Substitutions at the interface of a nanobody and a UPF0235 protein

The starting design was a 115-residue nanobody set against a helix and neighboring loops of UPF0235 protein DCW68_06425, from Alphaproteobacteria. All structures and outcomes here were computed, and none was confirmed by experiment. Residues are numbered sequentially along each chain, without an antibody numbering scheme.

Target sequence: MMFTPTNNGLRFMVKLTPKGRKNALCGTISSPEGGEILKASVTAAPEDGKANEALIRLLSDSWDIPRATFCLTSGATSRLKGLFISGNPQALIGQAEGWPKISPGSKRK

Starting nanobody: QVQLQESGGGLVQPGGSLRLSCAASGSLVSEGVVGWYRQPPGKQREWVATITRSGYTMYADSVKGRFAISRDNAKNTVYLQMNDLKPEDTAVYYCNAYIKREESWGQGTQVTVSS

The two are predicted to dock like this:
Amino acid sequence: MMFTPTNNGLRFMVKLTPKGRKNALCGTISSPEGGEILKASVTAAPEDGKANEALIRLLSDSWDIPRATFCLTSGATSRLKGLFISGNPQALIGQAEGWPKISPGSKRK
Amino acid sequence: QVQLQESGGGLVQPGGSLRLSCAASGSLVSEGVVGWYRQPPGKQREWVATITRSGYTMYADSVKGRFAISRDNAKNTVYLQMNDLKPEDTAVYYCNAYIKREESWGQGTQVTVSS
Repeated sequence: MMFTPTNNGLRFMVKLTPKGRKNALCGTISSPEGGEILKASVTAAPEDGKANEALIRLLSDSWDIPRATFCLTSGATSRLKGLFISGNPQALIGQAEGWPKISPGSKRK
Repeated sequence: QVQLQESGGGLVQPGGSLRLSCAASGSLVSEGVVGWYRQPPGKQREWVATITRSGYTMYADSVKGRFAISRDNAKNTVYLQMNDLKPEDTAVYYCNAYIKREESWGQGTQVTVSS
């Protein structure tokens, strides 16, 4: 399971590649701790939080969730990032079962 | 649309046990994510436990080792077994289901843990 429920949302981990060729979700990899880590790339540079902002926009667009519900919880200057989605955990887990982990054709229209 | 009915709440002494039931109609609990929240007196509603479509279970830290969530697909019912109850477990317990992209709530059942 990629997501960890809390009282008011879901926590998850992303391995982010900045300055990539495309803004895309790239599947998951296993964590040594037993969870899954989402891989993502963004075209934005890593400086000044630009890659973090691009990541949140990519996730928001890919999963149809408002950007305001996302928050970076760790890894502001690291490629391995902790994120949080605020909301009802059961509703979010149910929605998450339908969320893409790989962008379709790199988000072709 | 899913209708959810909780039952099994009541008054119990510290250290006691209760089993809550959440019976569903209109959709199958096996087809969605079902779980429990609680609202302690004067506090915000908080997540307690979840059972996923595949049967994977998750718990809030405050209840791990004391509470167990389970599902009986034949009865279309989700259970919360609550053991070693403490005064801080006093709350209205709500069943919540997310099935076929729709969220449903039960009306709640009161659990009171008091000497």

The nanobody's Val33 (CDR1) and Tyr98 (CDR3) lay along the target helix, between Gln90 and Gln95. Its framework Tyr37, CDR2 Thr50 and the backbone of CDR3 Asn96 hydrogen-bonded to target Gln90, while Tyr37 and Glu103 bonded to target Asn88. Its Trp47, Tyr56 and Met58 covered the target's N-terminal region around Met1 and Pro5. Each round was compared with the baseline, the best design up to that point.

In the first round, the nanobody was modified through p.Gly35Ser in CDR1 and p.Arg53Gly in CDR2, and its predicted affinity fell. Gly35 had only grazed target Gln90, as Arg53 had target Glu97. The variant could not be placed reliably, and the effects of added bulk and lost charge could not be separated.

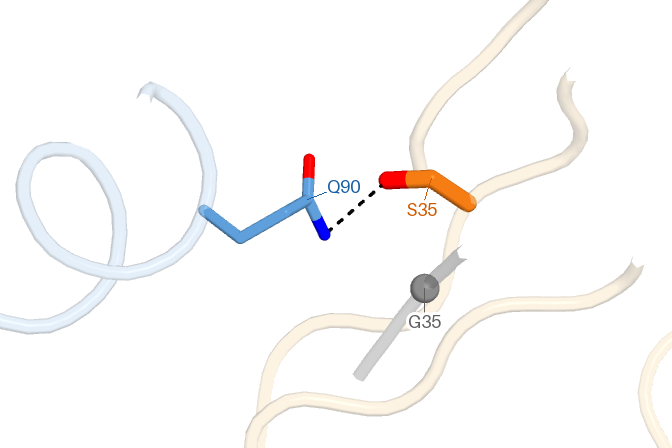
The p.Gly35Ser substitution near target Gln90, with the old side chain in gray, the new one in orange and target residues in blue. The close-ups each come from a single predicted structure, whose polar contacts are dashed; the text follows the consensus of the predictions, so the two can differ.

Calculations next indicated that p.Gly35Ile alone disfavored complex formation. No dependable pose emerged. Glycine has no side chain, so a branched replacement may have crowded target Gln90.

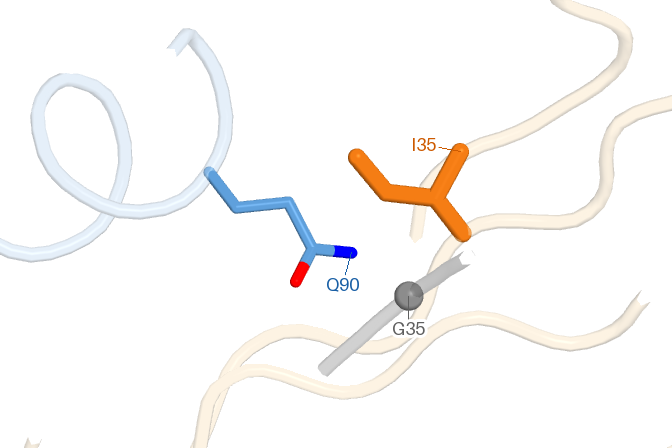
The p.Gly35Ile substitution beside target Gln90.

Relative to the baseline, p.Asn96Glu in CDR3 strengthened the predicted association. Asn96 had bonded to target Gln90 only through its backbone. Glutamate kept that bond and added one from its side chain, and the backbone of nanobody Gly35 also engaged Gln90. The longer carboxylate side chain plausibly suited the target's amide, and it was carried forward.

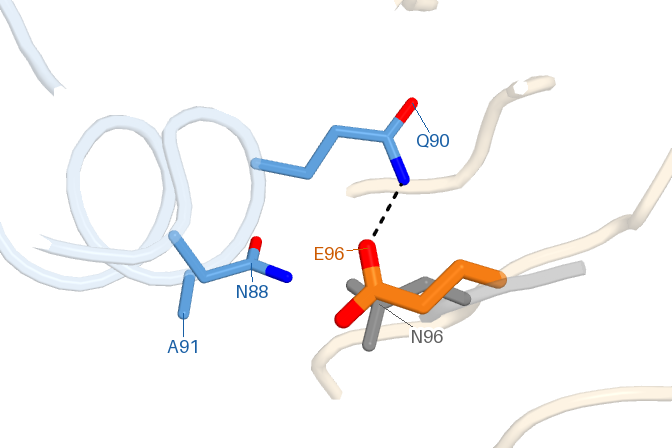
The p.Asn96Glu substitution with target Asn88, Gln90 and Ala91.

The CDR2 pair p.Thr52Val and p.Arg53Phe left the nanobody a much weaker predicted binder. In the new baseline, Thr52 only brushed target Ile93 and Glu97, but Arg53 held Glu97 by a salt bridge and a backbone hydrogen bond. Phenylalanine cannot pair with a charge, a possible cause, although the variant's pose was uncertain and neither change was isolated.

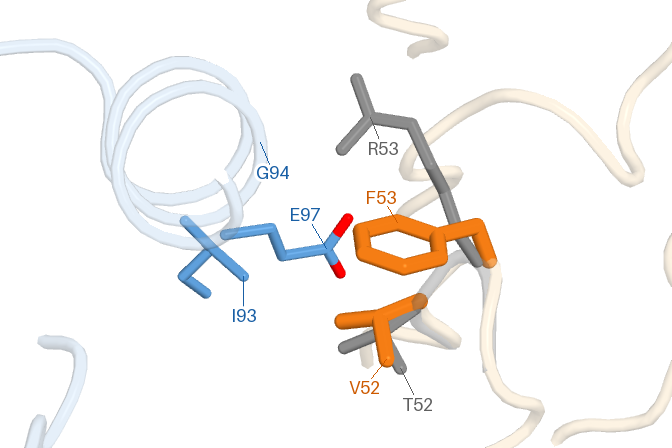
The p.Arg53Phe and p.Thr52Val variant laid onto the earlier design's pose, with target Ile93, Gly94 and Glu97.

In CDR3, p.Glu103Leu was likely an improvement. Glu103 had by then been resting against target Asn88 and Ala91 without a hydrogen bond, and leucine made the same contacts, presumably avoiding the cost of shielding a charge from water. Around target Gln90, Tyr37 gained a hydrogen bond and Tyr98 a contact, while the Gly35 and Glu96 backbones lost their bonds. Leu103 joined the baseline.

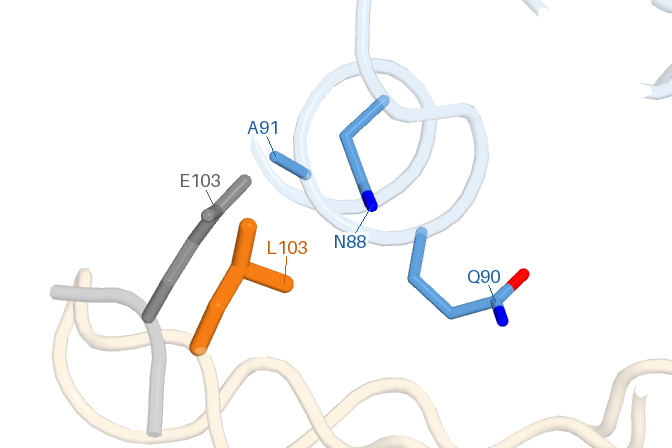
The p.Glu103Leu substitution with target Asn88, Gln90 and Ala91.

The p.Leu103Phe variant was predicted to bind far more weakly than the baseline. It had no trustworthy pose, but a rigid ring may have been too large for the space leucine filled against target Asn88 and Ala91.

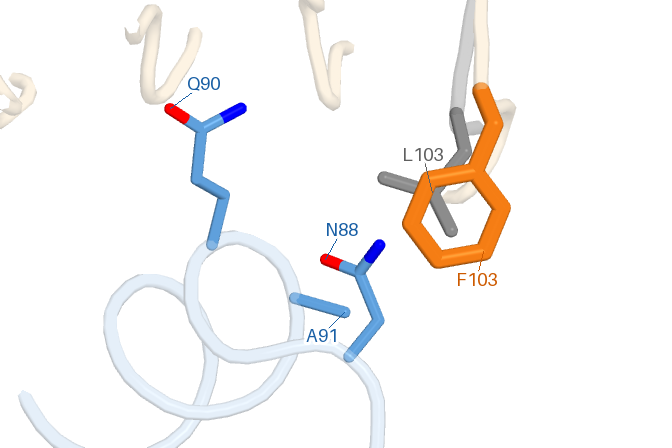
The p.Leu103Phe substitution with target Asn88, Gln90 and Ala91.

The same position was then modified through p.Leu103Gly, and modelled affinity fell. Glycine kept no consistent contact with the target, suggesting that leucine contributed useful packing as well as removing a charge.

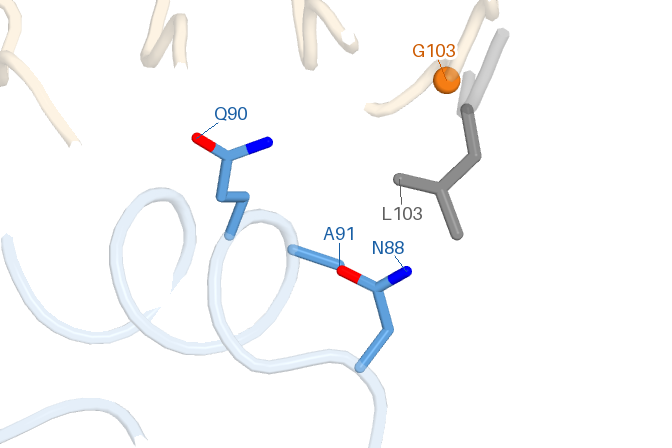
The p.Leu103Gly substitution with target Asn88, Gln90 and Ala91.

Calculations indicated that p.Tyr56Ser in CDR2 together with p.Leu103Asp strongly disfavored complex formation. The pair removed the ring that lay on target Met1 and returned a charge to the position facing target Asn88 and Ala91. Either could have mattered, and the variant's placement remained unresolved.

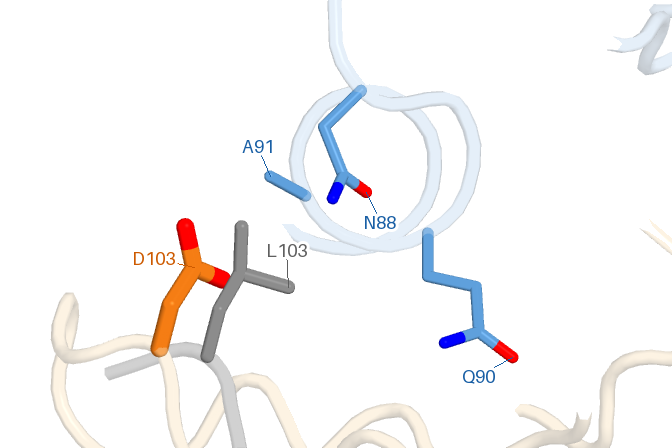
The p.Leu103Asp substitution with target Asn88, Gln90 and Ala91.

Relative to the baseline, p.Gly35Asp with p.Thr52Ile greatly weakened the predicted association. Gly35 had lightly touched target Gln90, and Thr52 target Met1, Ile93 and Glu97. No reliable pose was found. Crowding at position 35 would fit the earlier rounds, but the isoleucine could also have contributed.

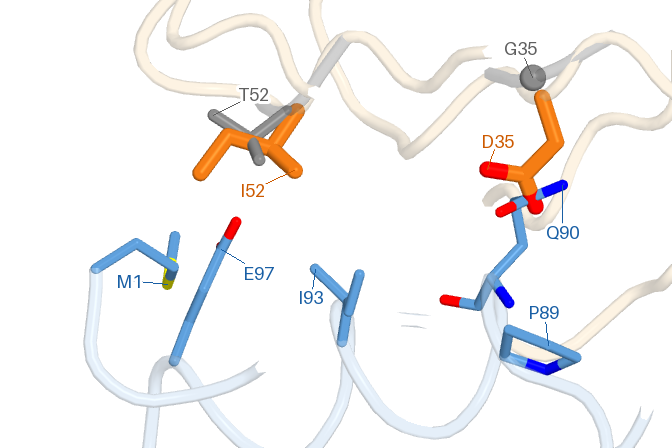
The p.Thr52Ile and p.Gly35Asp variant laid onto the earlier design's pose, with target Met1, Pro89, Gln90, Ile93 and Glu97.

Combining p.Val33Thr and p.Tyr98Trp left the nanobody a much weaker binder in the model. Threonine kept valine's contacts with target Gln90 and Ile93, though it brought a hydroxyl to a partly nonpolar surface. Tryptophan retained target Gln90 and Ala91 but lost Gly94, and Arg53 lost its bond to the Gly94 backbone and its packing on Glu97. The pair seemed to loosen the hold on that end of the helix.

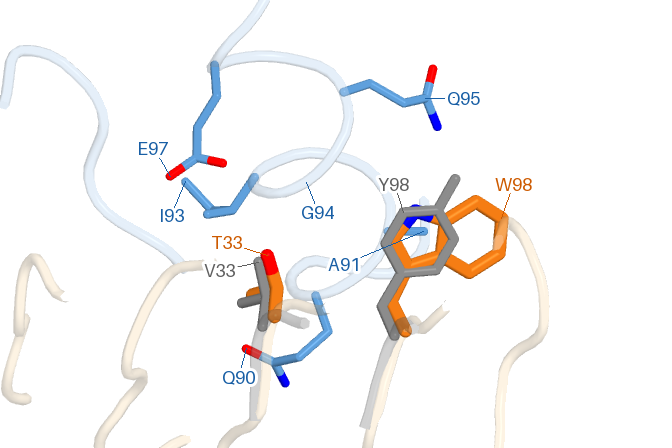
The p.Tyr98Trp and p.Val33Thr substitutions with target Gln90, Ala91, Ile93, Gly94, Gln95 and Glu97.

The pairing of p.Val34Ser in CDR1 with p.Thr50Ile was likely an improvement. Position 34 remained marginal to target Gln90. Isoleucine gave up threonine's hydrogen bond to Gln90 but spread its packing to target Pro5 and Ile93, whose nonpolar side chains plausibly suited it. Elsewhere, Val33 reached target Gly94, Trp47 reached Asn7, and the Gly35 backbone bonded to Gln90 again. Tyr37 lost its bond to Gln90, Tyr98 its packing there, and Arg53 its bond to Gly94. Both substitutions were kept, with their separate contributions unknown.

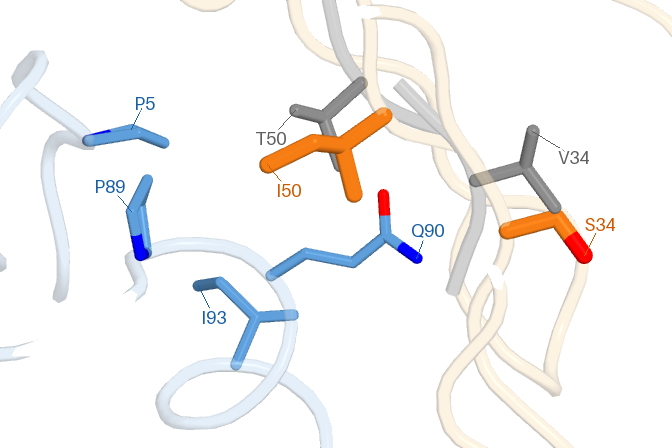
The p.Thr50Ile and p.Val34Ser substitutions with target Pro5, Pro89, Gln90 and Ile93.

The variant carrying p.Tyr56His and p.Tyr98Arg was predicted to bind far more weakly than the baseline. Tyr56 had covered target Met1, and Tyr98 target Ala91, Gly94 and Gln95. More polar replacements may have suited these uncharged surfaces poorly, but no credible pose was available to show this.

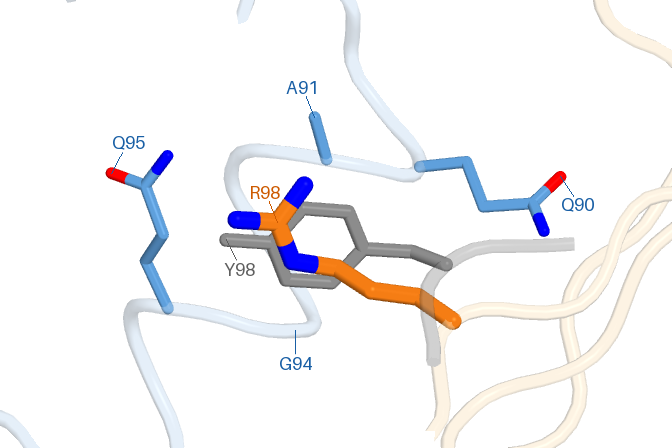
The p.Tyr98Arg substitution with target Gln90, Ala91, Gly94 and Gln95.

CDR2 was next modified through p.Arg53Tyr alone, and predicted affinity fell sharply. Tyrosine still lay against target Glu97, but arginine's salt bridge and backbone hydrogen bond were gone. Contact alone appeared unable to replace charge pairing, consistent with the earlier glycine and phenylalanine variants.

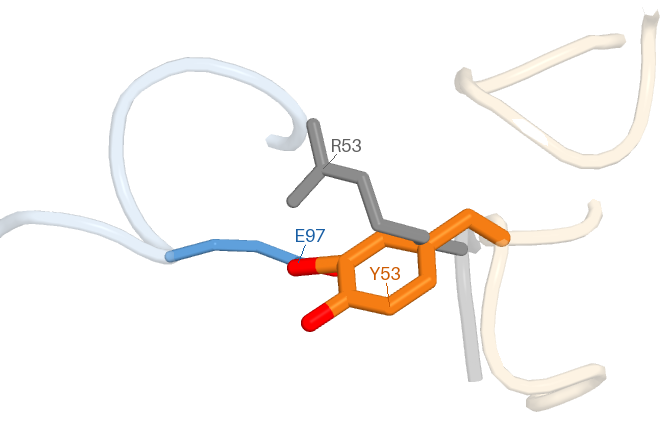
The p.Arg53Tyr substitution beside target Glu97.

Calculations indicated that p.Tyr56Lys with p.Met58Tyr disfavored complex formation. Lysine scarcely reached target Met1, and Tyr58 kept methionine's contacts with target Pro5 and Ile93 but not with Met1. The salt bridge from Arg53 to target Glu97 also disappeared, so either loss might have explained the decline.

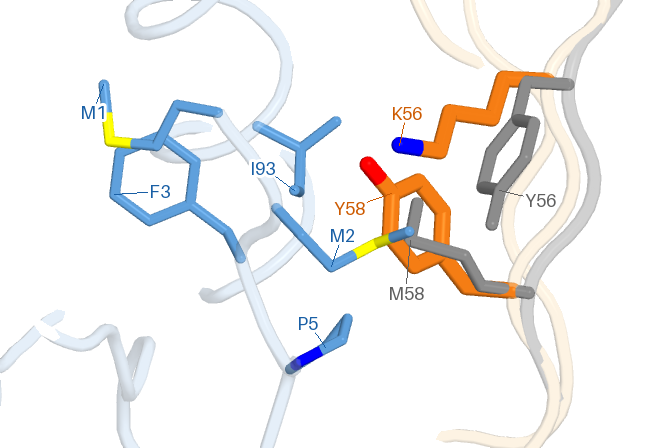
The p.Met58Tyr and p.Tyr56Lys substitutions with target Met1, Met2, Phe3, Pro5 and Ile93.

Relative to the baseline, the reversions p.Ile50Thr and p.Glu96Asn weakened the predicted association. Threonine recovered its bond to target Gln90 but left Pro5 and Ile93. Glu96 had by then been bonding to target Asn88 and, through its backbone, to Gln90, whereas asparagine merely rested on Gln90. The contacts gained earlier by Val33, Gly35 and Trp47 vanished too, and new bonds from Tyr37 to the target Asn7 backbone and from the Ala49 backbone to Gln90 apparently did not compensate.

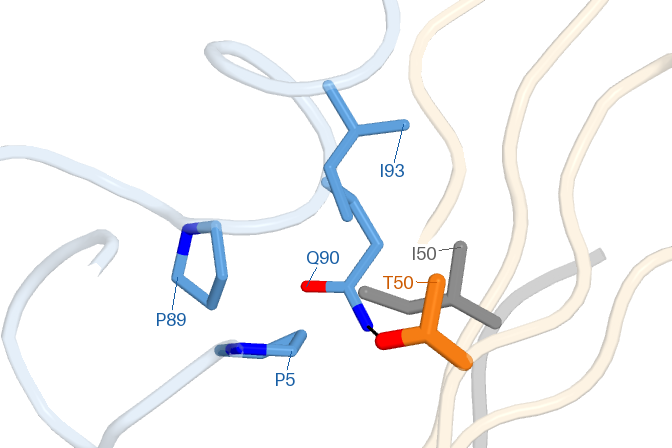
The p.Ile50Thr substitution with target Pro5, Pro89, Gln90 and Ile93.

The p.Val33Phe substitution left the nanobody a much weaker predicted binder. Valine had fitted against target Gln90, Ile93 and Gly94, with its backbone bonded to Gln90. The variant's pose was indeterminate, but a large ring may have prevented so close an approach to the helix.

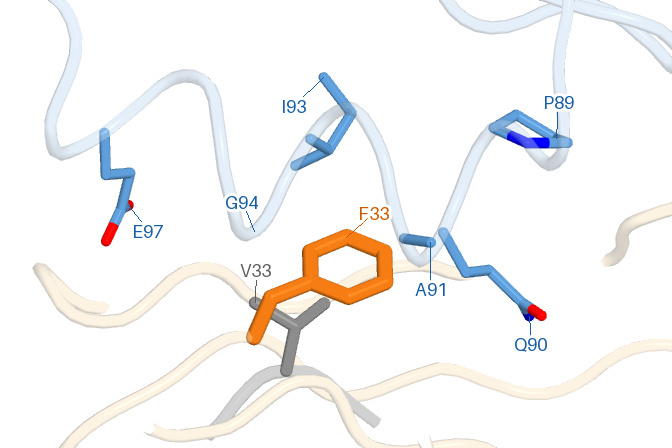
The p.Val33Phe substitution with target Pro89, Gln90, Ala91, Ile93, Gly94 and Glu97.

The p.Glu96Gln substitution was likely a setback. Glutamine preserved the packing and backbone bond to target Gln90 but lost the bond to target Asn88, although Leu103 gained contact with target Ala91. Because the two side chains are similar in length, the result suggested that the carboxylate, a stronger hydrogen-bond acceptor, mattered in itself.

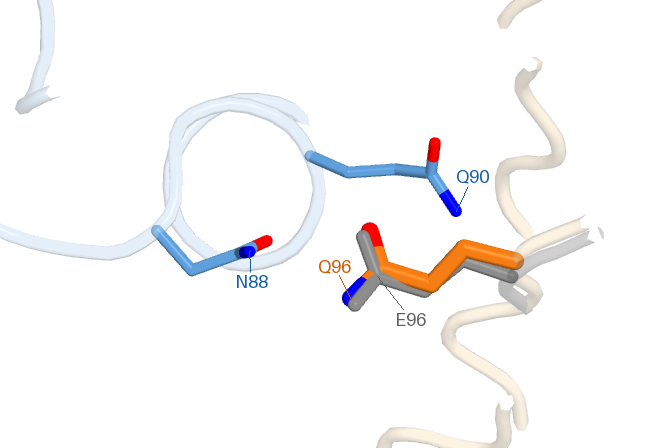
The p.Glu96Gln substitution with target Asn88 and Gln90.

The best design overall therefore carried p.Val34Ser, p.Thr50Ile, p.Asn96Glu and p.Glu103Leu. It was predicted to bind far better than the starting nanobody, with moderate confidence in the modelled interface.

Final nanobody: QVQLQESGGGLVQPGGSLRLSCAASGSLVSEGVSGWYRQPPGKQREWVAIITRSGYTMYADSVKGRFAISRDNAKNTVYLQMNDLKPEDTAVYYCEAYIKRELSWGQGTQVTVSS

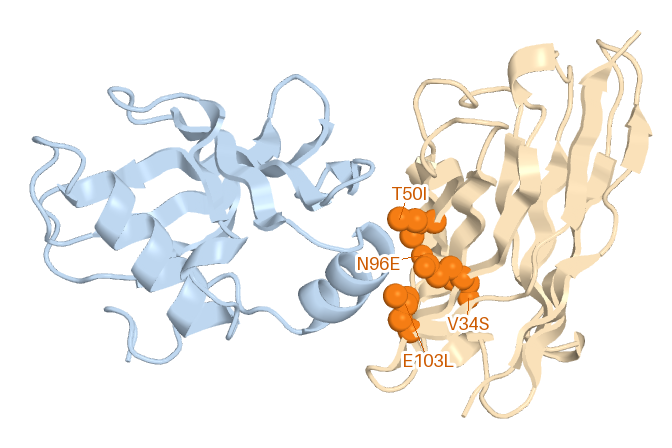
The whole final complex, with the target in pale blue, the nanobody in pale orange and side chains that differ from the start as orange spheres.

Taken together, the predictions favored a binder that surrounded target Gln90 with backbone hydrogen bonds, here from Val33, Gly35 and Glu96, and kept positions 33 and 35 compact. They favored charge at two sites, with arginine at 53 facing target Glu97 and glutamate at 96 facing target Asn88. Leucine at 103 suited the surface beside Asn88 better than glutamate, glycine or phenylalanine. With less certainty, since these positions changed only in pairs, they favored isoleucine at 50 and methionine at 58 over target Pro5 and Ile93, tyrosine at 56 on target Met1, and tyrosine at 98 along the helix. Trp47, never varied, covered target Pro5 to Asn7. The changes to avoid were added bulk at 33 or 35, a ring or charge at 103, and loss of the charge at 53 or 96.